Mutating a nanobody against a desulfoferrodoxin iron-binding domain

The target is a desulfoferrodoxin ferrous iron-binding domain-containing protein from Alexandrium catenella: MGELGSSEPPFAEWEAKGVFEASDEGKWAGKSAKHVPVITSSGGGKVSVNVPHVMEPDHYITSIWIKDEAGKVLDHKMLKPEDGAASADFTVAVGATITAFEQCNQHDVWKSGVFSVE

The starting nanobody, numbered sequentially along its chain, is: EVQLQASGGGLVQAGGSLRLSCAASGRTLSYYNTAWFRQAPGKEREFVTAISDNGDSTSYTDSVKGRFTISRDNAKNTVYLEMNSLKPEDTAVYYCATSDFSGTVDIYSESTWDYWGQGTQVTVSS

Structure prediction before any mutation:
Amino acid sequence: MGELGSSEPPFAEWEAKGVFEASDEGKWAGKSAKHVPVITSSGGGKVSVNVPHVMEPDHYITSIWIKDEAGKVLDHKMLKPEDGAASADFTVAVGATITAFEQCNQHDVWKSGVFSVE
Amino acid sequence: EVQLQASGGGLVQAGGSLRLSCAASGRTLSYYNTAWFRQAPGKEREFVTAISDNGDSTSYTDSVKGRFTISRDNAKNTVYLEMNSLKPEDTAVYYCATSDFSGTVDIYSESTWDYWGQGTQVTVSS
């Protein structure tokens, strides 16, 4: 049970169970292509994070979050299957370096490579 | 709710044919790789065949090559197994299963396949 007044979802708890990536799929052999978040920049600090994954009631991406180089969560989006796409838009400082994360309800947490925001 | 419904089993004489169907609800089969496994009485469940999510790649265990054909119909959200020249040793409960892997994985291992339907009985009499 978390403390009253906590404003952050339990990303650290989810990450403690394992964070996977393109170069280290761990127990999820073959699953990186559909789970690793993809970051694109449209300038002015605007970024879009997309996970190329289905959004089905039993199998979906529950959340997307971004971290700075120090590991601080900068922003996040909680998702539902009804959203239809595993996507989130964020605004961060131009020149920031970020990493995107997502949780699949069935396949743990996956992270992108490091991304420089334009 | 997600369901994979395997159907089309039955009793058939050796040399006969059957078509099994794996119809999905709550899950879009064109996103997933789909396999058929079978389990004969007293034996371990074994790989029979698989079709890739986009339909471009198929694989068959040696004992069914040339006799069985896997296919998919995305409009009906269904994967089929056409079984010809059936033999008594094909007698088993047949299961369909799905997984969203890409690339090279051990498709013969049950642990590669994330979600399993109920089986359908195929009995081939001599």

All structures and binding effects here come from computation, not from measurement.

Is complex formation with the target favoured or disfavoured by the nanobody mutations Tyr31→Phe + Phe101→Asn?

Result: Strongly disfavoured in the prediction, compared with the starting design, our first incumbent. There, Tyr31 in CDR1 rests against target Lys34, His53 and Val54, and Phe101 in CDR3 lies on target Gly30. The mutant lacks a hydroxyl at one site and a ring at the other. It has no reliable pose, and either loss could be responsible.

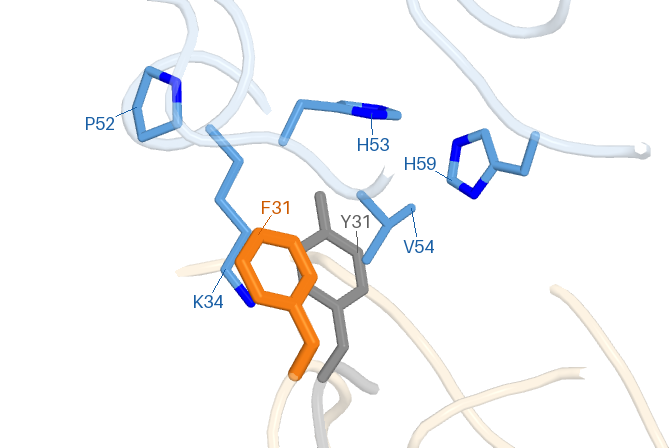
Tyr31→Phe near target Lys34, His53 and Val54, with the old side chain gray, the new one orange and target residues blue. These views use one predicted model apiece and draw its polar contacts as dashes; the text follows the consensus of the predictions, so the two can differ.

How does binding shift, if at all, with Phe101→Leu?

Result: Predicted binding shifts far downward. Leucine keeps this CDR3 position hydrophobic, yet the complex cannot be placed with confidence. Target Gly30 has no side chain, and a flat ring probably covers its exposed backbone better than a branched group does. Losing that ring might also suffice to explain the previous mutant.

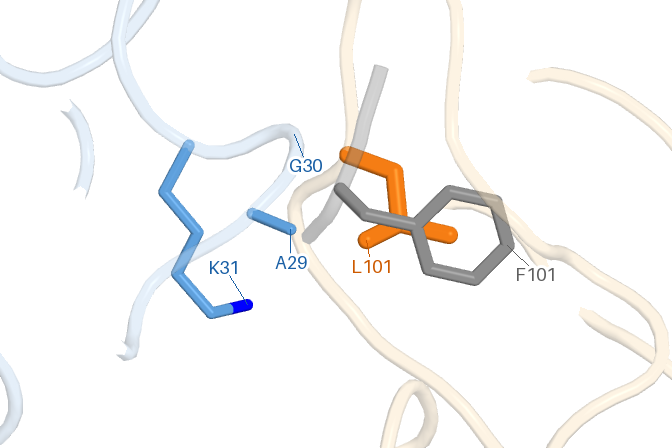
Phe101→Leu beside target Ala29, Gly30 and Lys31.

How would Tyr31→Asp + Ser99→Gln change the interaction with the target?

Result: It is expected to weaken it greatly. Aspartate puts a charge where the nanobody's ring meets target His53 and Val54, while glutamine lengthens the CDR3 side chain that hydrogen-bonds to target Lys31. Lost packing and crowding are both plausible, but no dependable structure emerges.

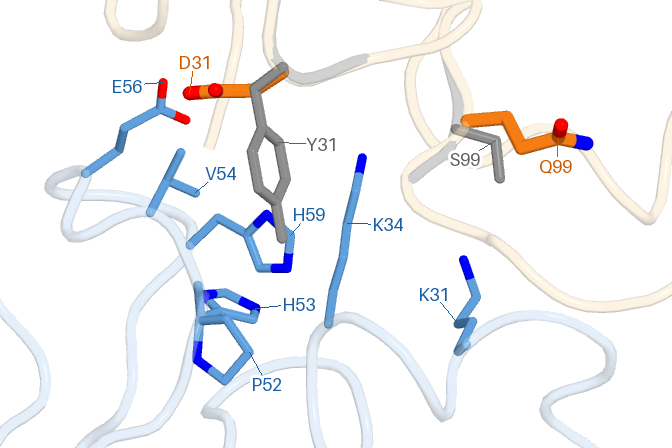
Tyr31→Asp + Ser99→Gln laid onto the incumbent's pose, near target Lys31, Lys34, His53 and Val54.

Does Thr28→Ile affect how the nanobody binds the target?

Result: It seems to: predicted binding weakens. Thr28 in CDR1 hydrogen-bonds to target Glu56 through the backbone, which isoleucine could also do in principle, so the contacts do not explain the loss. The mutant's pose is uncertain; a small polar residue may simply sit better beside a carboxylate.

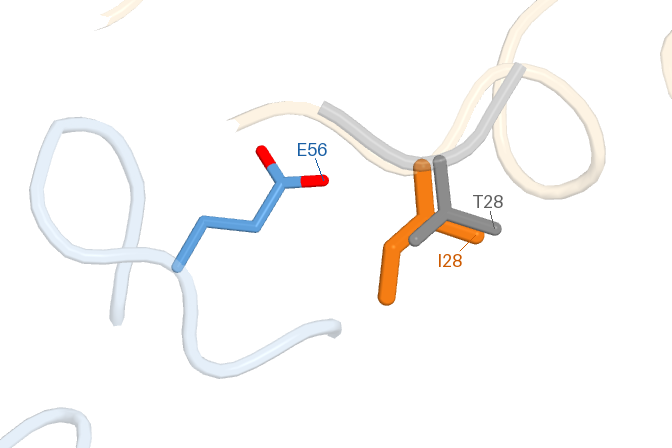
Thr28→Ile next to target Glu56.

How does Tyr32→Leu + Asp100→Tyr alter the way the nanobody recognises the target?

Result: Modelled recognition worsens sharply, with no convincing placement. In the incumbent, Tyr32 of CDR1 both touches and hydrogen-bonds to target Glu56 and His59, and Asp100 of CDR3 forms a salt bridge with target Lys31. Leucine's side chain cannot make those hydrogen bonds and tyrosine lacks the charge, so either could matter.

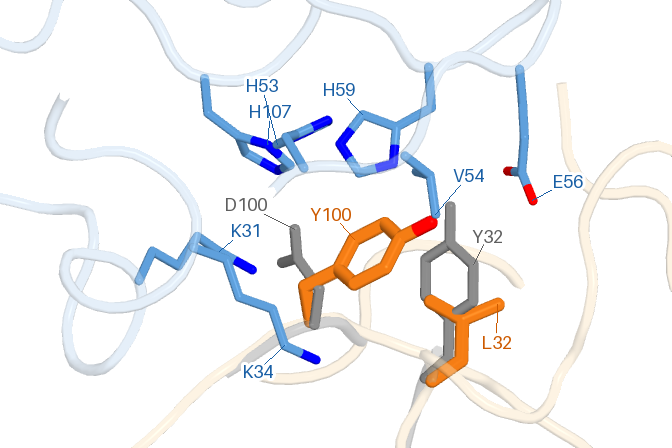
Tyr32→Leu + Asp100→Tyr overlaid on the incumbent's pose, near target Lys31, Glu56 and His59.

Is complex formation favoured or disfavoured by Gly26→Lys?

Result: Favoured, according to the prediction. Gly26 in CDR1 only grazes target Glu56 and Asp58, whereas lysine rests against target Pro57. Elsewhere, nanobody Tyr115 gains contact with target His59. No salt bridge appears for the lysine, so the benefit may come from its long hydrocarbon stem meeting the proline ring. This mutant becomes the incumbent.

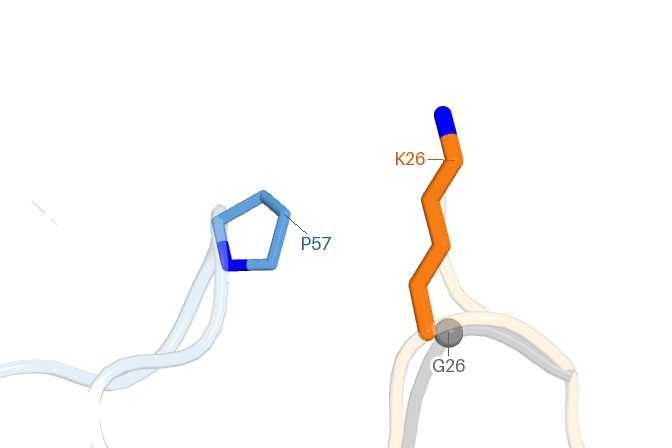
Gly26→Lys beside target Pro57.

Which way, if any, does binding shift with Tyr31→Leu + Tyr32→Phe?

Result: Steeply downward in the model, leaving the binding arrangement unresolved. Nanobody position 31 loses the ring that lies against target Lys34, His53 and Val54. Position 32 keeps its ring but loses the hydroxyl available to target Glu56 and His59. Although both mutations look mild, this patch may need precise shape and polarity.

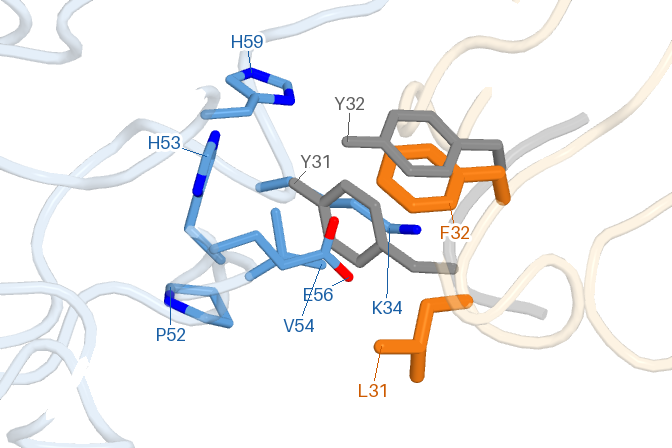
Tyr31→Leu + Tyr32→Phe near target Lys34, His53, Val54, Glu56 and His59.

What would Arg27→Lys + Asp100→Glu do to the interaction?

Result: It is predicted to weaken it severely, and no trustworthy pose is found. Arg27 in CDR1 forms salt bridges with target Glu56 and Asp58, as nanobody Asp100 does with target Lys31. Both charges are preserved, which suggests that geometry matters at one site or both: lysine lacks arginine's broad guanidinium group, and glutamate reaches further than aspartate.

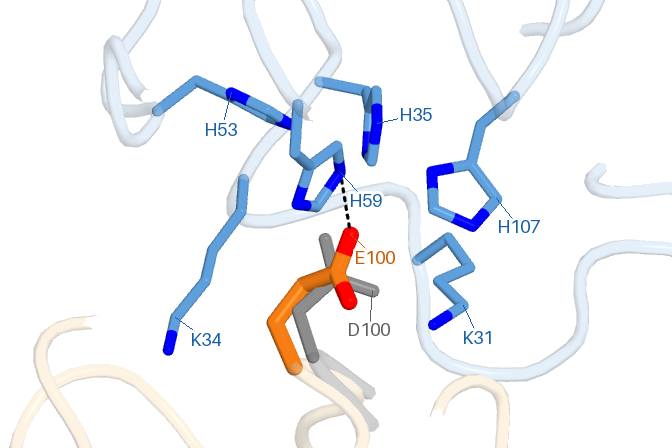
Asp100→Glu near target Lys31, His59 and His107.

Does Tyr32→Arg + Tyr115→Gln affect binding to the target?

Result: It appears to: computed binding is much weaker. Both tyrosines, one in CDR1 and one in CDR3, lie against target His59. Arginine could in principle pair with target Glu56, but the model settles on no clear complex. Replacing both rings with flexible chains may leave the histidine poorly supported.

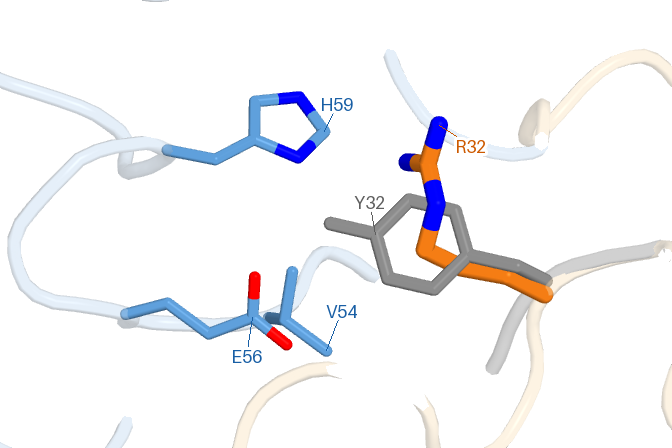
Tyr32→Arg laid onto the incumbent's pose, near target Val54, Glu56 and His59.

How is recognition of the target altered by Tyr31→Gly + Asp100→Pro?

Result: Predicted recognition becomes far worse. Glycine strips away the side chain that meets target His53 and Val54, and proline removes the charge facing target Lys31. Loosening CDR1 and constraining CDR3 could also reshape the loops, though the pose is too doubtful to tell.

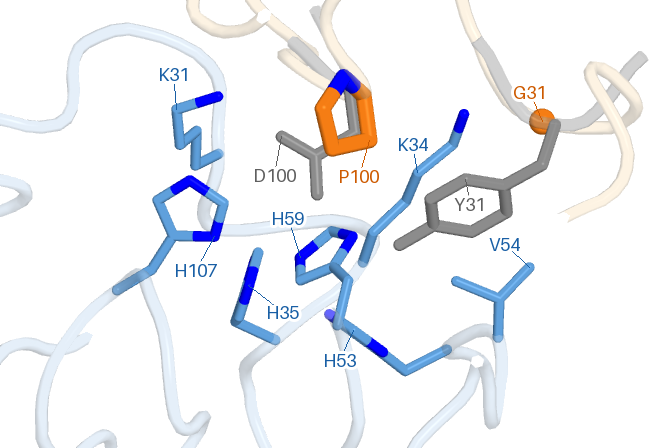
Tyr31→Gly + Asp100→Pro superposed on the incumbent's pose, near target Lys31, Lys34, His53 and Val54.

Does Ser99→Trp + Phe101→Glu favour or disfavour complex formation?

Result: The model strongly disfavours it and offers no firm placement. Tryptophan is very bulky for the site where serine hydrogen-bonds to target Lys31, and glutamate replaces the ring over target Gly30 with a charge. The outcome fits a need for that ring, although tryptophan may contribute too.

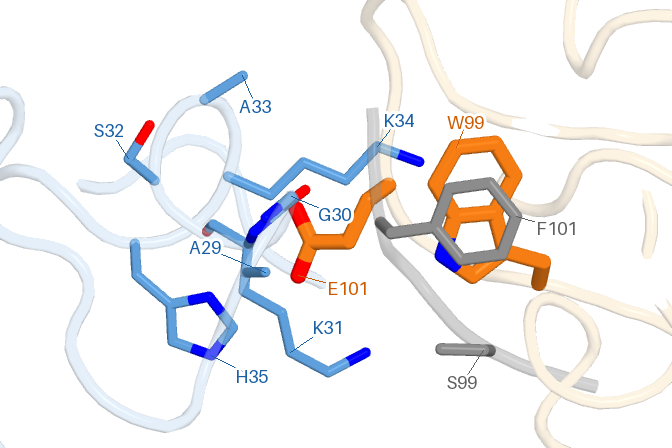
Ser99→Trp + Phe101→Glu along the target stretch from Ala29 to His35.

Can you tell me how binding shifts, if at all, with Arg27→Asn?

Result: It shifts downward in the prediction. Asparagine still reaches target Glu56 and Asp58, but neutral hydrogen bonds replace arginine's salt bridges and packing. Nanobody Thr28 and Tyr31 gain hydrogen bonds to target Glu56 and His53, respectively. Meanwhile, nanobody Val2 loses contact with target Asp58, Lys26 leaves target Pro57, and Tyr32 no longer hydrogen-bonds to target Glu56. The new bonds apparently cannot make up for these losses.

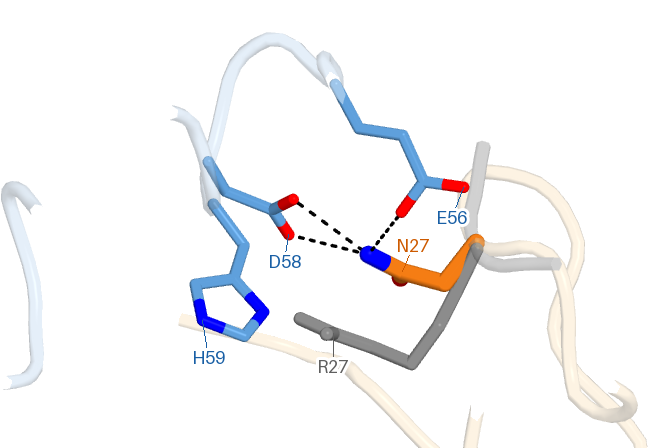
Arg27→Asn facing target Glu56, Asp58 and His59.

How would Tyr31→Ala change the interaction?

Result: It would weaken it greatly, the model predicts. Alanine retains the backbone hydrogen bond to target Lys34 but loses the packing against that residue and target His53 and Val54. Nanobody Tyr115 also loses contact with target His59. This single mutation suggests that the backbone bond is insufficient without a large side chain to fill the site.

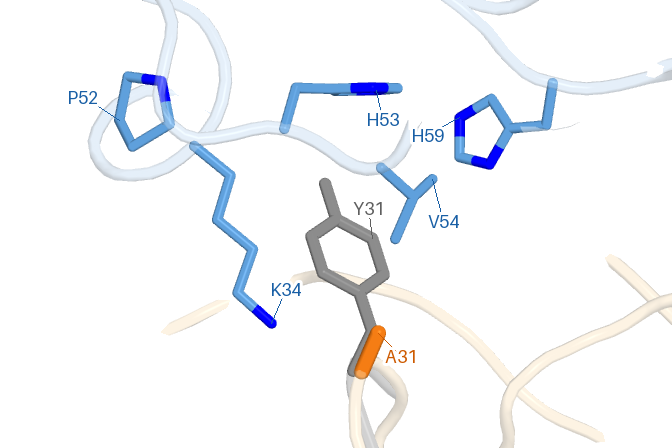
Tyr31→Ala near target Lys34, His53 and Val54.

Does Tyr31→Phe + Asp114→Glu affect how the nanobody binds?

Result: It seems to: predicted binding improves. Phe31 keeps tyrosine's packing and its backbone bond to target Lys34, so the hydroxyl looks dispensable. In CDR3, Glu114 preserves aspartate's salt bridge to target Lys31 and hydrogen bond to target His107, and the longer chain now also leans on that histidine. Nanobody Val2 gains contact with target Pro57, and Asp100 gains a hydrogen bond to target His59.

Neither mutation can be credited alone, and both pass into the new incumbent. That Phe31 is tolerated here points to Phe101→Asn as the likelier problem in the first mutant.

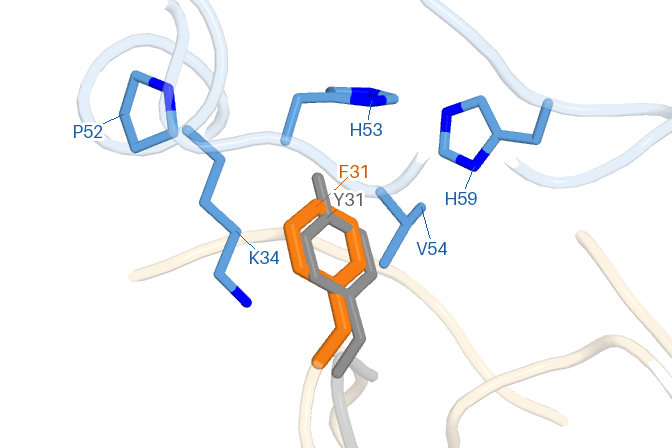
Tyr31→Phe beside target Lys34, His53 and Val54.

How does Tyr32→His + Val105→Tyr alter recognition?

Result: Computed recognition deteriorates badly, and the pose becomes unreliable. Histidine is aromatic and polar, but may be too short to reproduce tyrosine's bonds to target Glu56 and His59. In CDR3, a large ring replaces the compact valine resting on target Ala29 and could crowd that loop. The two effects cannot be separated.

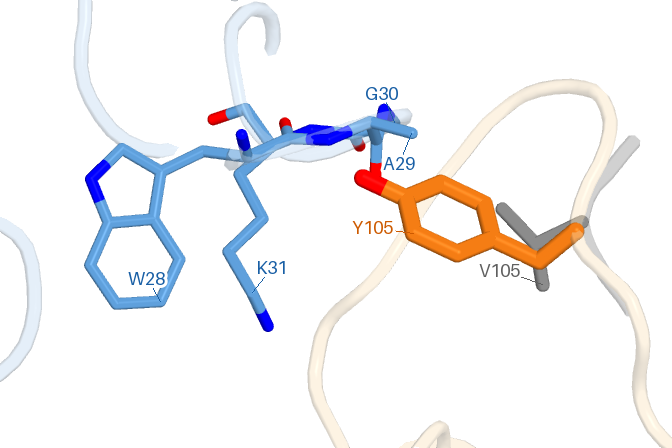
Val105→Tyr laid onto the incumbent's pose, beside target Trp28, Ala29, Gly30 and Lys31.

Is complex formation favoured or disfavoured by Ser102→Arg?

Result: Heavily disfavoured in the model, which cannot seat the mutant convincingly. Ser102 in CDR3 makes a backbone-to-backbone hydrogen bond with target Gly30, so the chains approach closely here. That bond alone does not explain a side-chain preference, but arginine may be too large, or be repelled by nearby target Lys31 and Lys34.

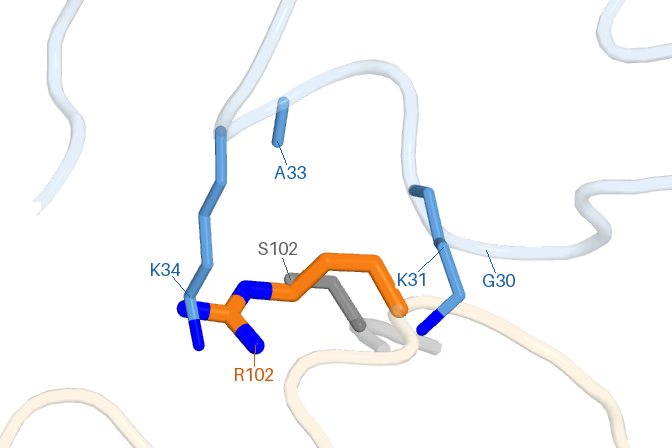
Ser102→Arg overlaid on the incumbent's pose, near target Gly30, Lys31, Ala33 and Lys34.

How does binding shift, if at all, with Asn33→Glu + Tyr115→Phe?

Result: Predicted binding shifts upward. Position 33 in CDR1 has no persistent target contact before or after. Phe115 keeps tyrosine's packing against target His59 and adds target Gln106, while nanobody Asp100 now also presses against target His59. Dropping the hydroxyl may let the ring settle more closely, though an indirect effect of Glu33 is possible. Both mutations are carried into the new incumbent.

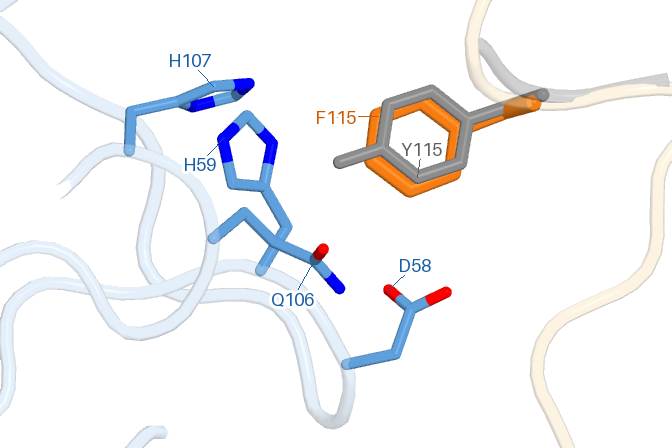
Tyr115→Phe among target Asp58, His59, Gln106 and His107.

How would Tyr32→Ser change the interaction with the target?

Result: It is expected to weaken it drastically, and no credible pose remains. Serine keeps a hydroxyl but lacks the ring that carries it outward and packs against target Glu56 and His59. Every other mutant at this position also fares badly, including the one with phenylalanine, but those carry second mutations, so a need for the hydroxyl itself is less certain.

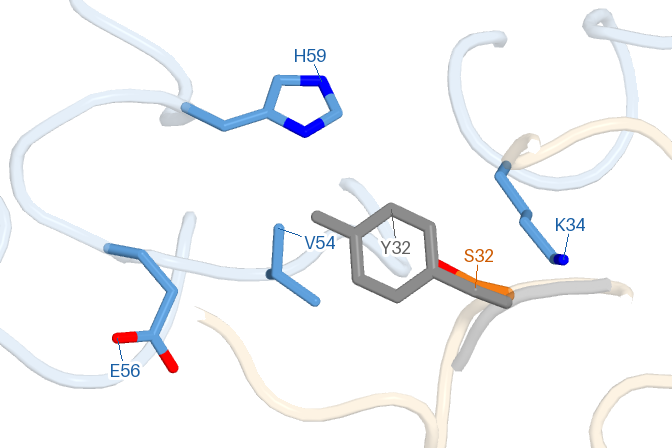
Tyr32→Ser near target Val54, Glu56 and His59.

The best design overall carries Gly26→Lys + Tyr31→Phe + Asn33→Glu + Asp114→Glu + Tyr115→Phe. It is predicted to bind far better than the starting nanobody, with a confidently modelled interface.

Its sequence is: EVQLQASGGGLVQAGGSLRLSCAASKRTLSFYETAWFRQAPGKEREFVTAISDNGDSTSYTDSVKGRFTISRDNAKNTVYLEMNSLKPEDTAVYYCATSDFSGTVDIYSESTWEFWGQGTQVTVSS

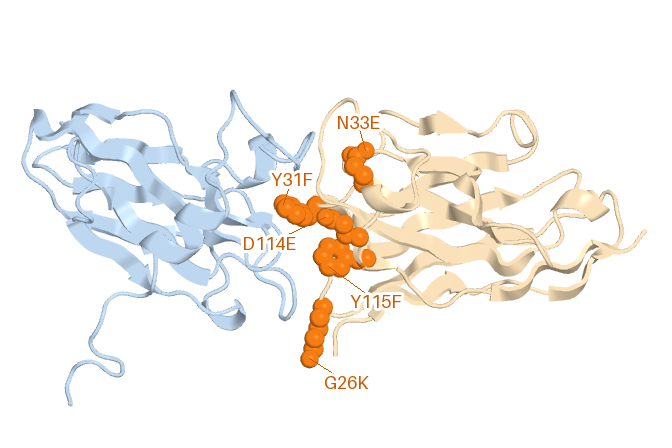
The whole final complex, with the target pale blue, the nanobody pale orange and side chains that differ from the start as orange spheres.

What does this target want from a binder? The predictions favour aromatic rings on the nanobody: phenylalanine or tyrosine at 31 against target Lys34, His53 and Val54, tyrosine at 32 against target Glu56 and His59, and phenylalanine at 101 over target Gly30. They also favour matched charges, with nanobody Arg27 facing target Glu56 and Asp58, and nanobody Asp100 and Glu114 facing target Lys31. Nanobody Asp53, never varied, pairs with target Lys34.

The modelled gains come from keeping this core and extending contact around it, with nanobody Lys26 on target Pro57 and, each tested only with a partner mutation, Glu114 on target His107 and Phe115 on target His59 and Gln106. The predictions argue against removing the core rings, neutralising Arg27, or putting bulk in place of Thr28 and Ser102. Nanobody Ser99 and Val105 also seem best left small, though that evidence comes only from double mutants.